# Tuning a nanobody against a CoA-binding protein

The target, a CoA-binding protein from Candidatus Thermoplasmatota: MALITQPQQVRRIAREAEVVAVVGMSLNRERSSYNIADRVRGLYRMYYVNPVYAGEEVRGETILSSLREVPEHIDIVDVFRNPRHVAPIMEEAVAVGGDVVWLQPGSESPEVIDAYRDKIDIIAHACLGVVVAGLS

The starting nanobody: QVQLQESGGGLVQPGGSLRLSCAASGLTSSNVEWSWYRQAPGKERELVATTFAEDGSTQYADSVKGRFTISRDNAKNTVSLQMNSLKPEDTAVYYCNLEILEKRRDGDYWGQGTQVTVSS

Predicted starting complex, target first:
């Protein structure tokens, strides 16, 4: 388990993933979670998690209240949350056995990264949408 | 559009006090959380204090507990940070953060920062 920083590893993870869970999915069209999820959804089987929006729909999919409700293995847990709310998300990702947590820009905290880098693989300081665009 | 403006930074001697203030313009929701963050040279931004919407409860980083007090004024759409017993380690740019919790209008907003320098 590590903080993943090598660009080739980051690109391989994005290329090989099949299942992505977006945590912090917002229905406010001005938010990054809405726009990045829309940009990548054609490449992955998508799940959307946000307790605030749980039960509402986005693109025909029901927003879930927690990662524990995702019915299959998660390759990327894609996080769009203020850093002060990220530690509980890390605990859920570890508990469900997610492969990697991808902390989108604005969600990173050195304290959270340090606390969890030995428990689950972490990508930080990169945008999944930007990485995916560079793969074509 | 919501905009945040910090004020009250400056130069102060160790042991001194400062009061930071942050005002929101364009804010139409009362369901908000306010936080102060700080970033010292060569370090990542860290959480200092939060005041929550529901019960007005507060949380502080361990390094500032007992010395700093966060408070909010909903009528003026402001948050303040009273900083007492200042130490050189408190030197940083301090950023105001506002999170709007209202569905469909949720947002996360940051000020431009105000410098606090604690030095002889």
């Amino acid at each position: 388990m590590a903080l993943i920083t090598q660009p080739q590893q980051v690109r391989r993870i994005a290329r090989e993933a099949e299942v992505v869970a977006v945590v912090g999915m917002s229905l406010n069209r001005e938010r990054s979670s809405y726009n990045i999820a829309d940009r990548v959804r054609g490449l992955y089987r998508m799940y959307y998690v946000n307790p605030v929006y749980a039960g509402e729909e986005v693109r025909g999919e029901t927003i879930l209240s927690s990662l524990r409700e995702v019915p299959e293995h998660i390759d990327i847990v894609d996080v769009f949350r203020n850093p002060r709310h990220v530690a509980p998300i890390m605990e859920e990702a570890v508990a469900v056995g997610g492969d990697v947590v991808w902390l989108q820009p604005g969600s990173e905290s050195p304290e959270v990264i340090d606390a969890y880098r030995d428990k689950i693989d972490i990508i930080a300081h990169a945008c999944l949408g930007v990485v995916v665009a560079g793969l074509s | 559009q919501v905009q945040l403006q910090e004020s009250g930074g400056g130069l102060v001697q160790p042991g001194g006090s400062l009061r930071l203030s942050c005002a929101a313009s364009g804010l139409t929701s009362s369901n908000v959380e306010w936080s102060w963050y700080r970033q010292a040279p060569g370090k990542e931004r860290e959480l200092v204090a939060t005041t929550f919407a529901e019960d007005g409860s507060t949380q502080y980083a361990d390094s500032v507990k007992g010395r700093f007090t966060i408070s909010r004024d909903n009528a003026k759409n402001t948050v303040s940070l009273q900083m007492n017993s200042l130490k050189p380690e408190d030197t940083a740019v301090y950023y105001c953060n506002l999170e709007i919790l209202e569905k469909r209008r949720d947002g996360d907003y940051w000020g431009q920062g105000t410098q606090v320098t604690v030095s002889s």

The target site includes loop residues Ser26 to Asn28, Arg31, Val52, Tyr53, Arg81 and Asn82, strand residue Glu56, and helical Arg84 and His85. Numbering is sequential along each chain, rather than by an antibody scheme. All structures and binding effects here are model predictions, so experiments might disagree. Each trial alters the baseline, the best design so far.

## Trial 1

Problem: Binder Asp106, in CDR3, forms a salt bridge with target Arg31 and hydrogen bonds with Ser26, Tyr53 and, through backbone, Asn28. What's the likely effect of D106H?

Solution: Likely a large loss in binding. No reliable pose emerges, probably because histidine cannot replace the carboxylate at the heart of this network.

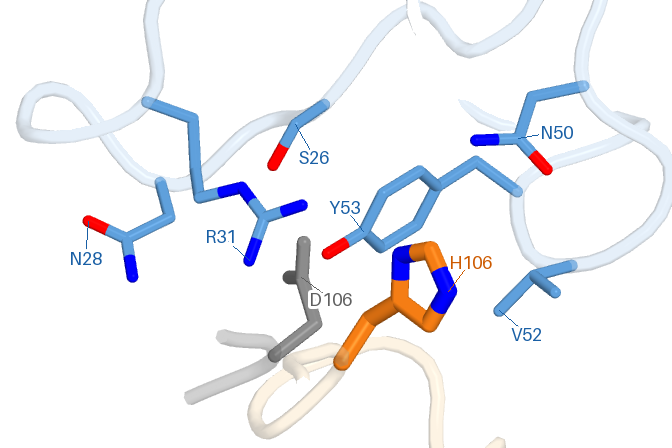
D106H near target Ser26, Asn28, Arg31 and Tyr53, with the old side chain gray, the new one orange and target residues blue. The close-ups each come from a single predicted structure, whose polar contacts are dashed; the text counts only contacts that most of the models share.

## Trial 2

Problem: Binder Asn31, in CDR1, has no lasting target contact. Does N31T make the nanobody less sticky?

Solution: No, it is predicted to be about equally sticky. Threonine makes no stable contact either, and the baseline keeps asparagine.

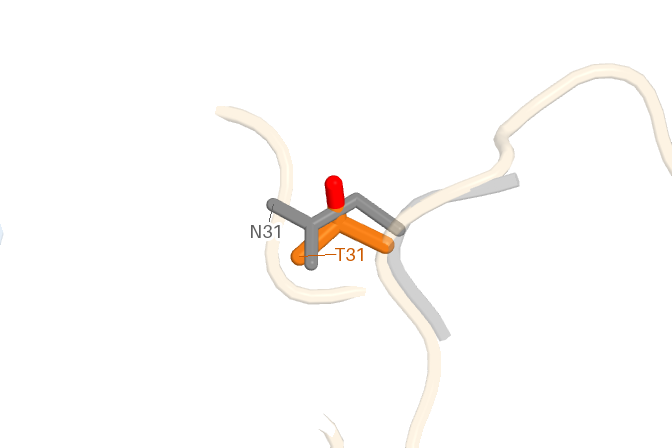
N31T, with no target residue close enough to draw.

## Trial 3

Problem: Binder Glu33, in CDR1, forms a salt bridge with target Arg84 and a hydrogen bond with His85. Tighter or looser binding after E33G?

Solution: Much looser, by prediction. The complex becomes uncertain, presumably because glycine has no side chain to reach either partner.

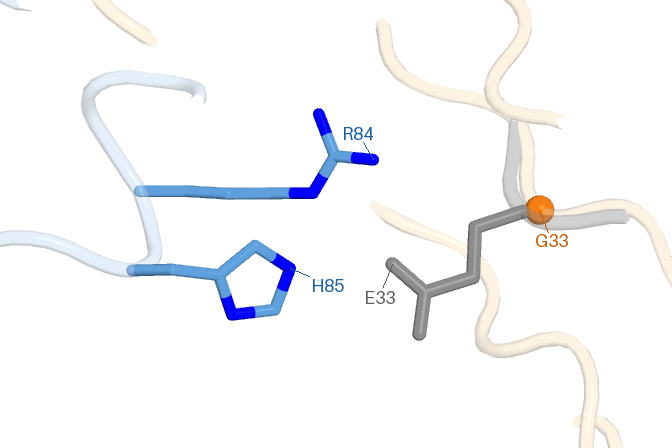
E33G laid onto the baseline pose, with target Arg84 and His85.

## Trial 4

Problem: Binder Gly107, in CDR3, grazes target Arg31. Is G107W beneficial, detrimental or neutral?

Solution: Strongly detrimental in the model, which finds no convincing placement. A bulky ring may disturb the loop beside the binder's Asp106.

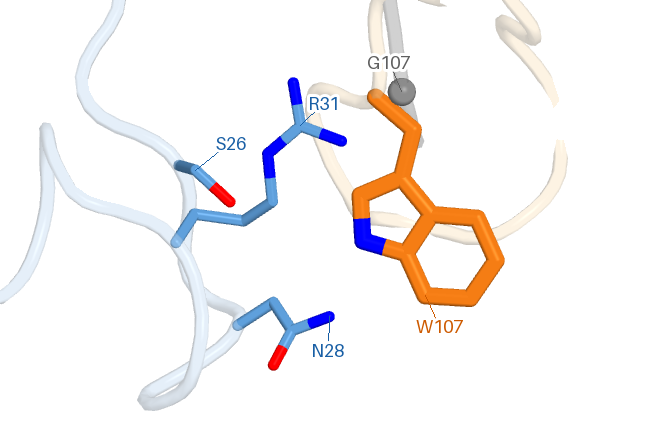
G107W near target Ser26, Asn28 and Arg31.

## Trial 5

Problem: G107L puts leucine at that same glancing contact with target Arg31. Might this variant be expected to bind more poorly?

Solution: Yes, far poorer binding is expected, again without a dependable pose. Both results suggest that the loop needs glycine's small size or backbone freedom.

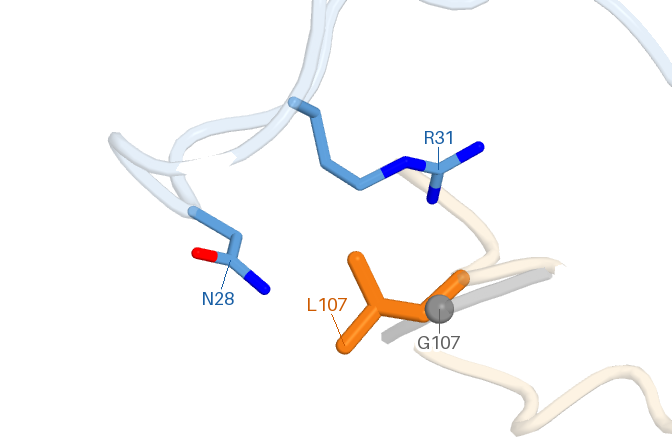
G107L laid onto the baseline pose, with target Asn28 and Arg31.

## Trial 6

Problem: Binder Asp108, in CDR3, hydrogen-bonds to target Asn82. What's the likely effect of D108A?

Solution: Likely a steep loss in binding, with no trustworthy arrangement. Alanine removes a hydrogen-bond acceptor and a negative charge facing an arginine-rich site, and either could matter.

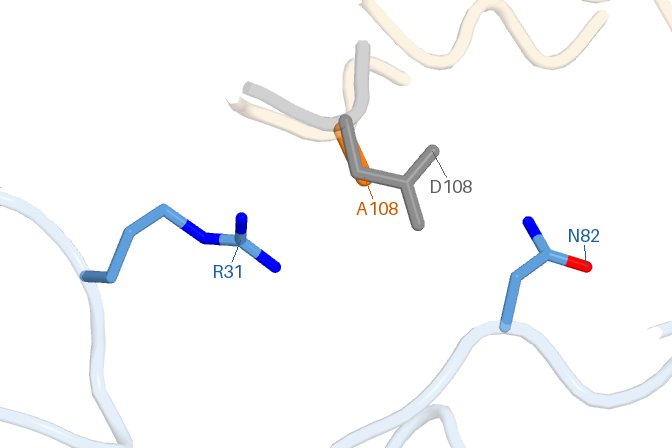
D108A near target Arg31 and Asn82.

## Trial 7

Problem: E33Q gives the binder an amide in place of the acid contacting target Arg84 and His85. Does it become less sticky?

Solution: Yes, much less sticky in the prediction, and its placement is unresolved. Glutamine retains the length and can still hydrogen-bond, so this result, alongside glycine's, points to the negative charge.

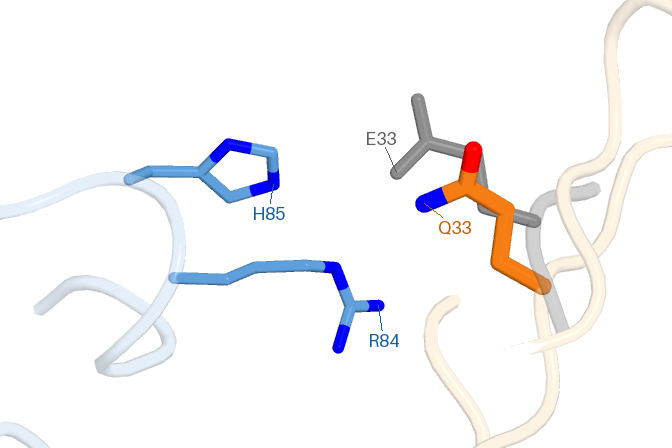
E33Q near target Arg84 and His85.

## Trial 8

Problem: Binder Asn97, at the base of CDR3, hydrogen-bonds to target Asn82 and Arg84. Tighter or looser after N97R?

Solution: Far looser is the forecast, and no clear pose remains. Arginine probably crowds this spot while bringing positive charge toward target Arg81 and Arg84.

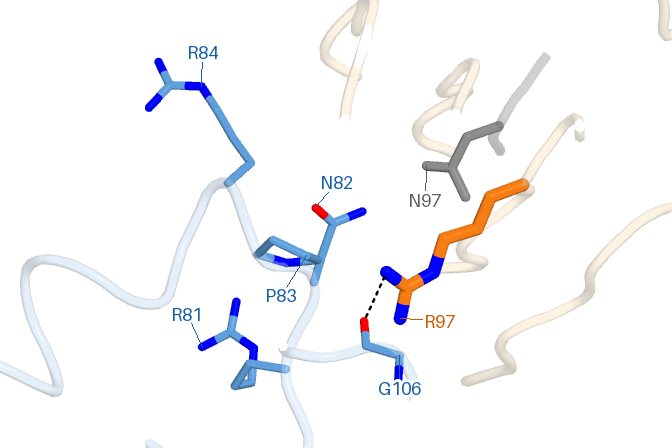
N97R near target Arg81, Asn82, Pro83 and Arg84.

## Trial 9

Problem: Binder Lys103, in CDR3, lies against target Val52 and Tyr53, hydrogen-bonds to the Val52 backbone and forms a salt bridge with Glu56. Which label fits K103Y: beneficial, detrimental or neutral?

Solution: Highly detrimental, as computed, with no credible docking. Tyrosine offers packing surface but presumably cannot replace a flexible chain whose positive tip complements target Glu56.

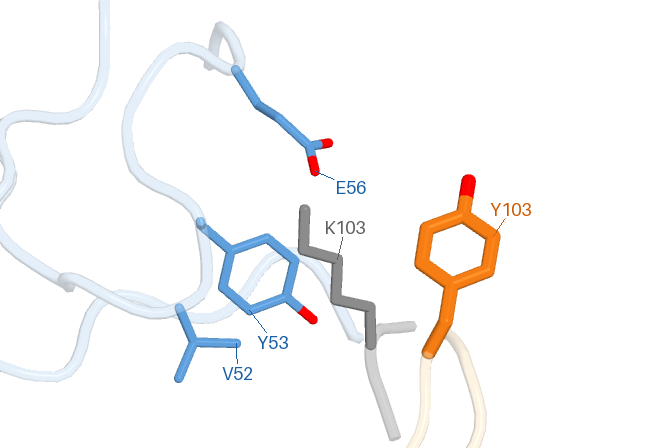
K103Y laid onto the baseline pose, with target Val52, Tyr53 and Glu56.

## Trial 10

Problem: Binder Ser35, in CDR1, hydrogen-bonds to target Arg84. Might S35G be expected to bind more poorly?

Solution: No; it is predicted to bind far better and becomes the baseline. Glycine only brushes Arg84, but binder Thr50 gains a hydrogen bond to that arginine. Removing the serine side chain may give Arg84 room to settle against a different partner.

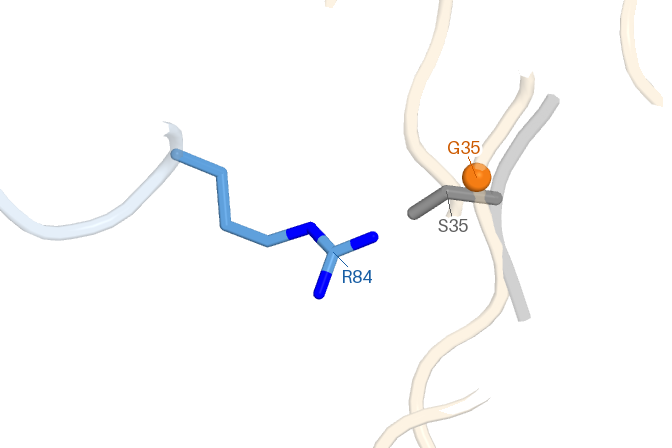
S35G near target Arg84.

## Trial 11

Problem: Binder Phe52, in CDR2, makes only faint contact with target Arg84 and His85. What's the likely effect of F52Y?

Solution: Likely a gain in binding, and this substitution joins S35G in the baseline. Tyrosine hydrogen-bonds to the Arg84 backbone and rests against both residues, while binder Glu33 gains packing with Arg84. The added hydroxyl plausibly anchors the ring.

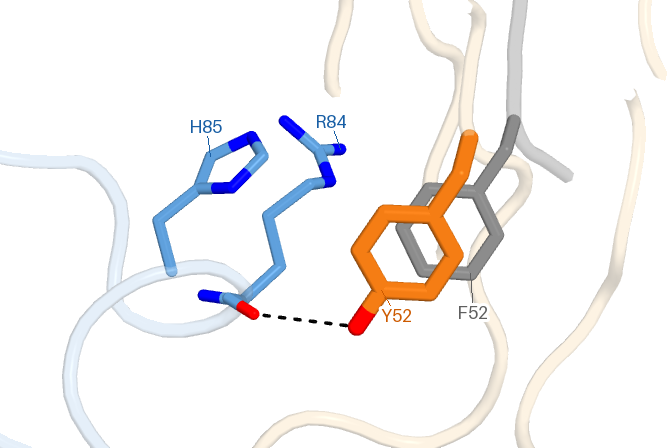
F52Y near target Arg84 and His85.

## Trial 12

Problem: D108P places proline where the binder's aspartate hydrogen-bonds to target Asn82. Is the variant less sticky?

Solution: Yes, it is modelled as much less sticky, with no settled pose. As with alanine, losing the carboxylate is a likely cause, and proline also constrains the backbone.

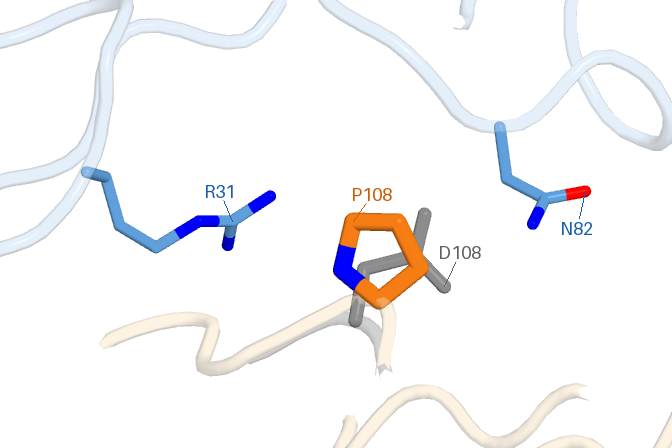
D108P laid onto the baseline pose, with target Arg31 and Asn82.

## Trial 13

Problem: Binder Arg105, in CDR3, just skims target Asn28. Tighter or looser after R105Q?

Solution: Much looser, according to the model, which cannot place the nanobody with confidence. So slight a contact does not explain this result.

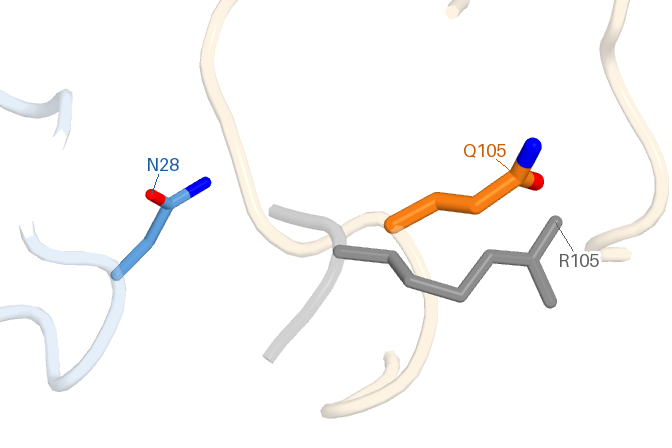
R105Q near target Asn28.

## Trial 14

Problem: Binder Glu99, in CDR3, forms salt bridges with target Arg81 and Arg84. Would you call E99Y beneficial, detrimental or neutral?

Solution: The prediction is severely detrimental, and the pose becomes doubtful. A large neutral ring is probably a poor substitute for an acid shared between two arginines.

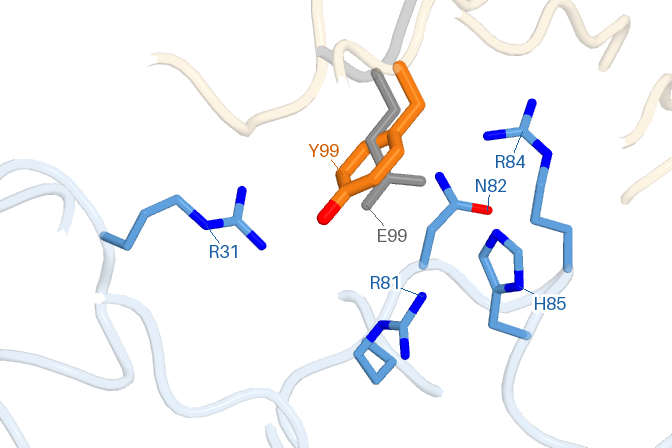
E99Y near target Arg31, Arg81, Asn82, Arg84 and His85.

## Trial 15

Problem: Binder Thr50, in CDR2, presses against target Arg84 and hydrogen-bonds to it. Might T50S be expected to bind more poorly?

Solution: Yes, much poorer binding is expected. Serine hardly reaches Arg84, and binder Tyr52 loses its hydrogen bond and its packing with target Arg84 and His85. Binder Glu33 gains a salt bridge and Tyr37 a hydrogen bond to Arg84, and Glu44 gains packing with target His125, but these do not compensate. Threonine's methyl group may hold Arg84 in the arrangement that suits Tyr52.

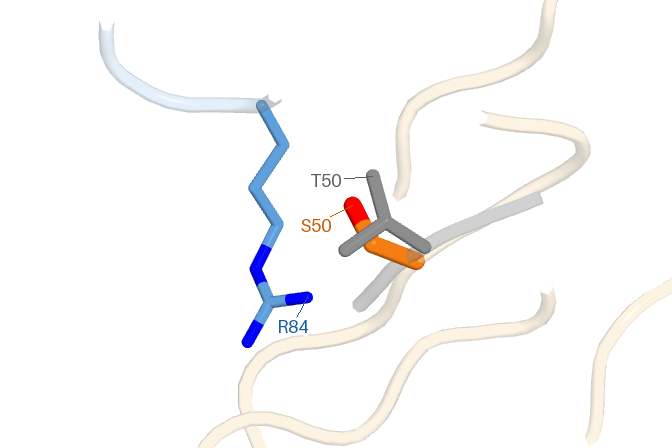
T50S near target Arg84.

## Trial 16

Problem: Binder Gly35 lightly touches target Arg84. What's the likely effect of G35P?

Solution: Likely a major loss in binding, with no well-defined complex. Proline may distort the backbone and refill the space that replacing serine opened.

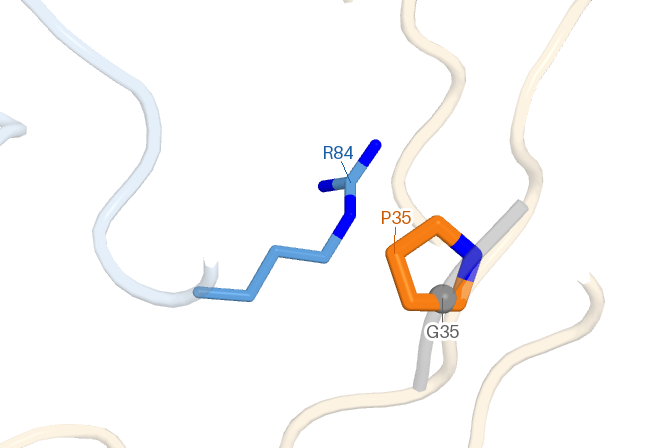
G35P near target Arg84.

## What this target wants

The best design carries S35G and F52Y, and has a confidently modelled interface and far better predicted binding than the start: QVQLQESGGGLVQPGGSLRLSCAASGLTSSNVEWGWYRQAPGKERELVATTYAEDGSTQYADSVKGRFTISRDNAKNTVSLQMNSLKPEDTAVYYCNLEILEKRRDGDYWGQGTQVTVSS

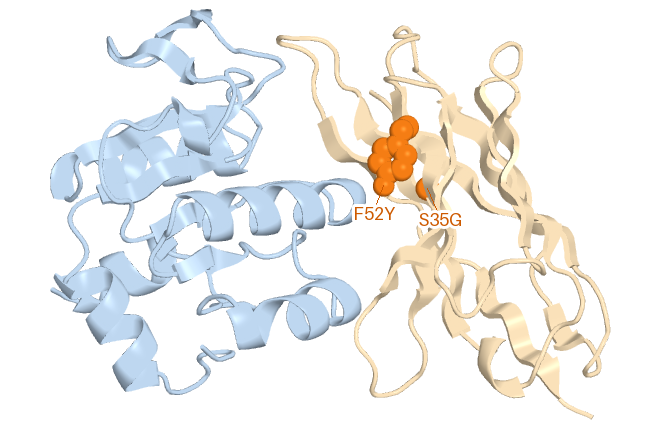
The final complex, with the target pale blue, the binder pale orange and side chains that differ from the start as orange spheres.

The predictions favor a close-fitting surround for target Arg84. On the binder, that means glycine at 35 for room, threonine at 50 for packing and a hydrogen bond, tyrosine at 52 to reach the target backbone, and a compact asparagine at 97. Framework Leu47 also lies against Arg84, and Tyr37 hydrogen-bonds to target Asn82, though neither is varied here.

They also favor acids on the binder: Glu33 at target Arg84 and His85, Glu99 between Arg81 and Arg84, Asp106 at Arg31 and Asp108 at Asn82. Positive charge belongs opposite target Glu56, where binder Lys103 and Arg104 form salt bridges.

The predictions argue against neutralizing those acids, placing arginine at binder position 97 or tyrosine at 103, trimming Thr50, or putting proline at 35 or 108. They also favor keeping binder Arg105 and Gly107, a reminder that a residue with little target contact is not always free to change.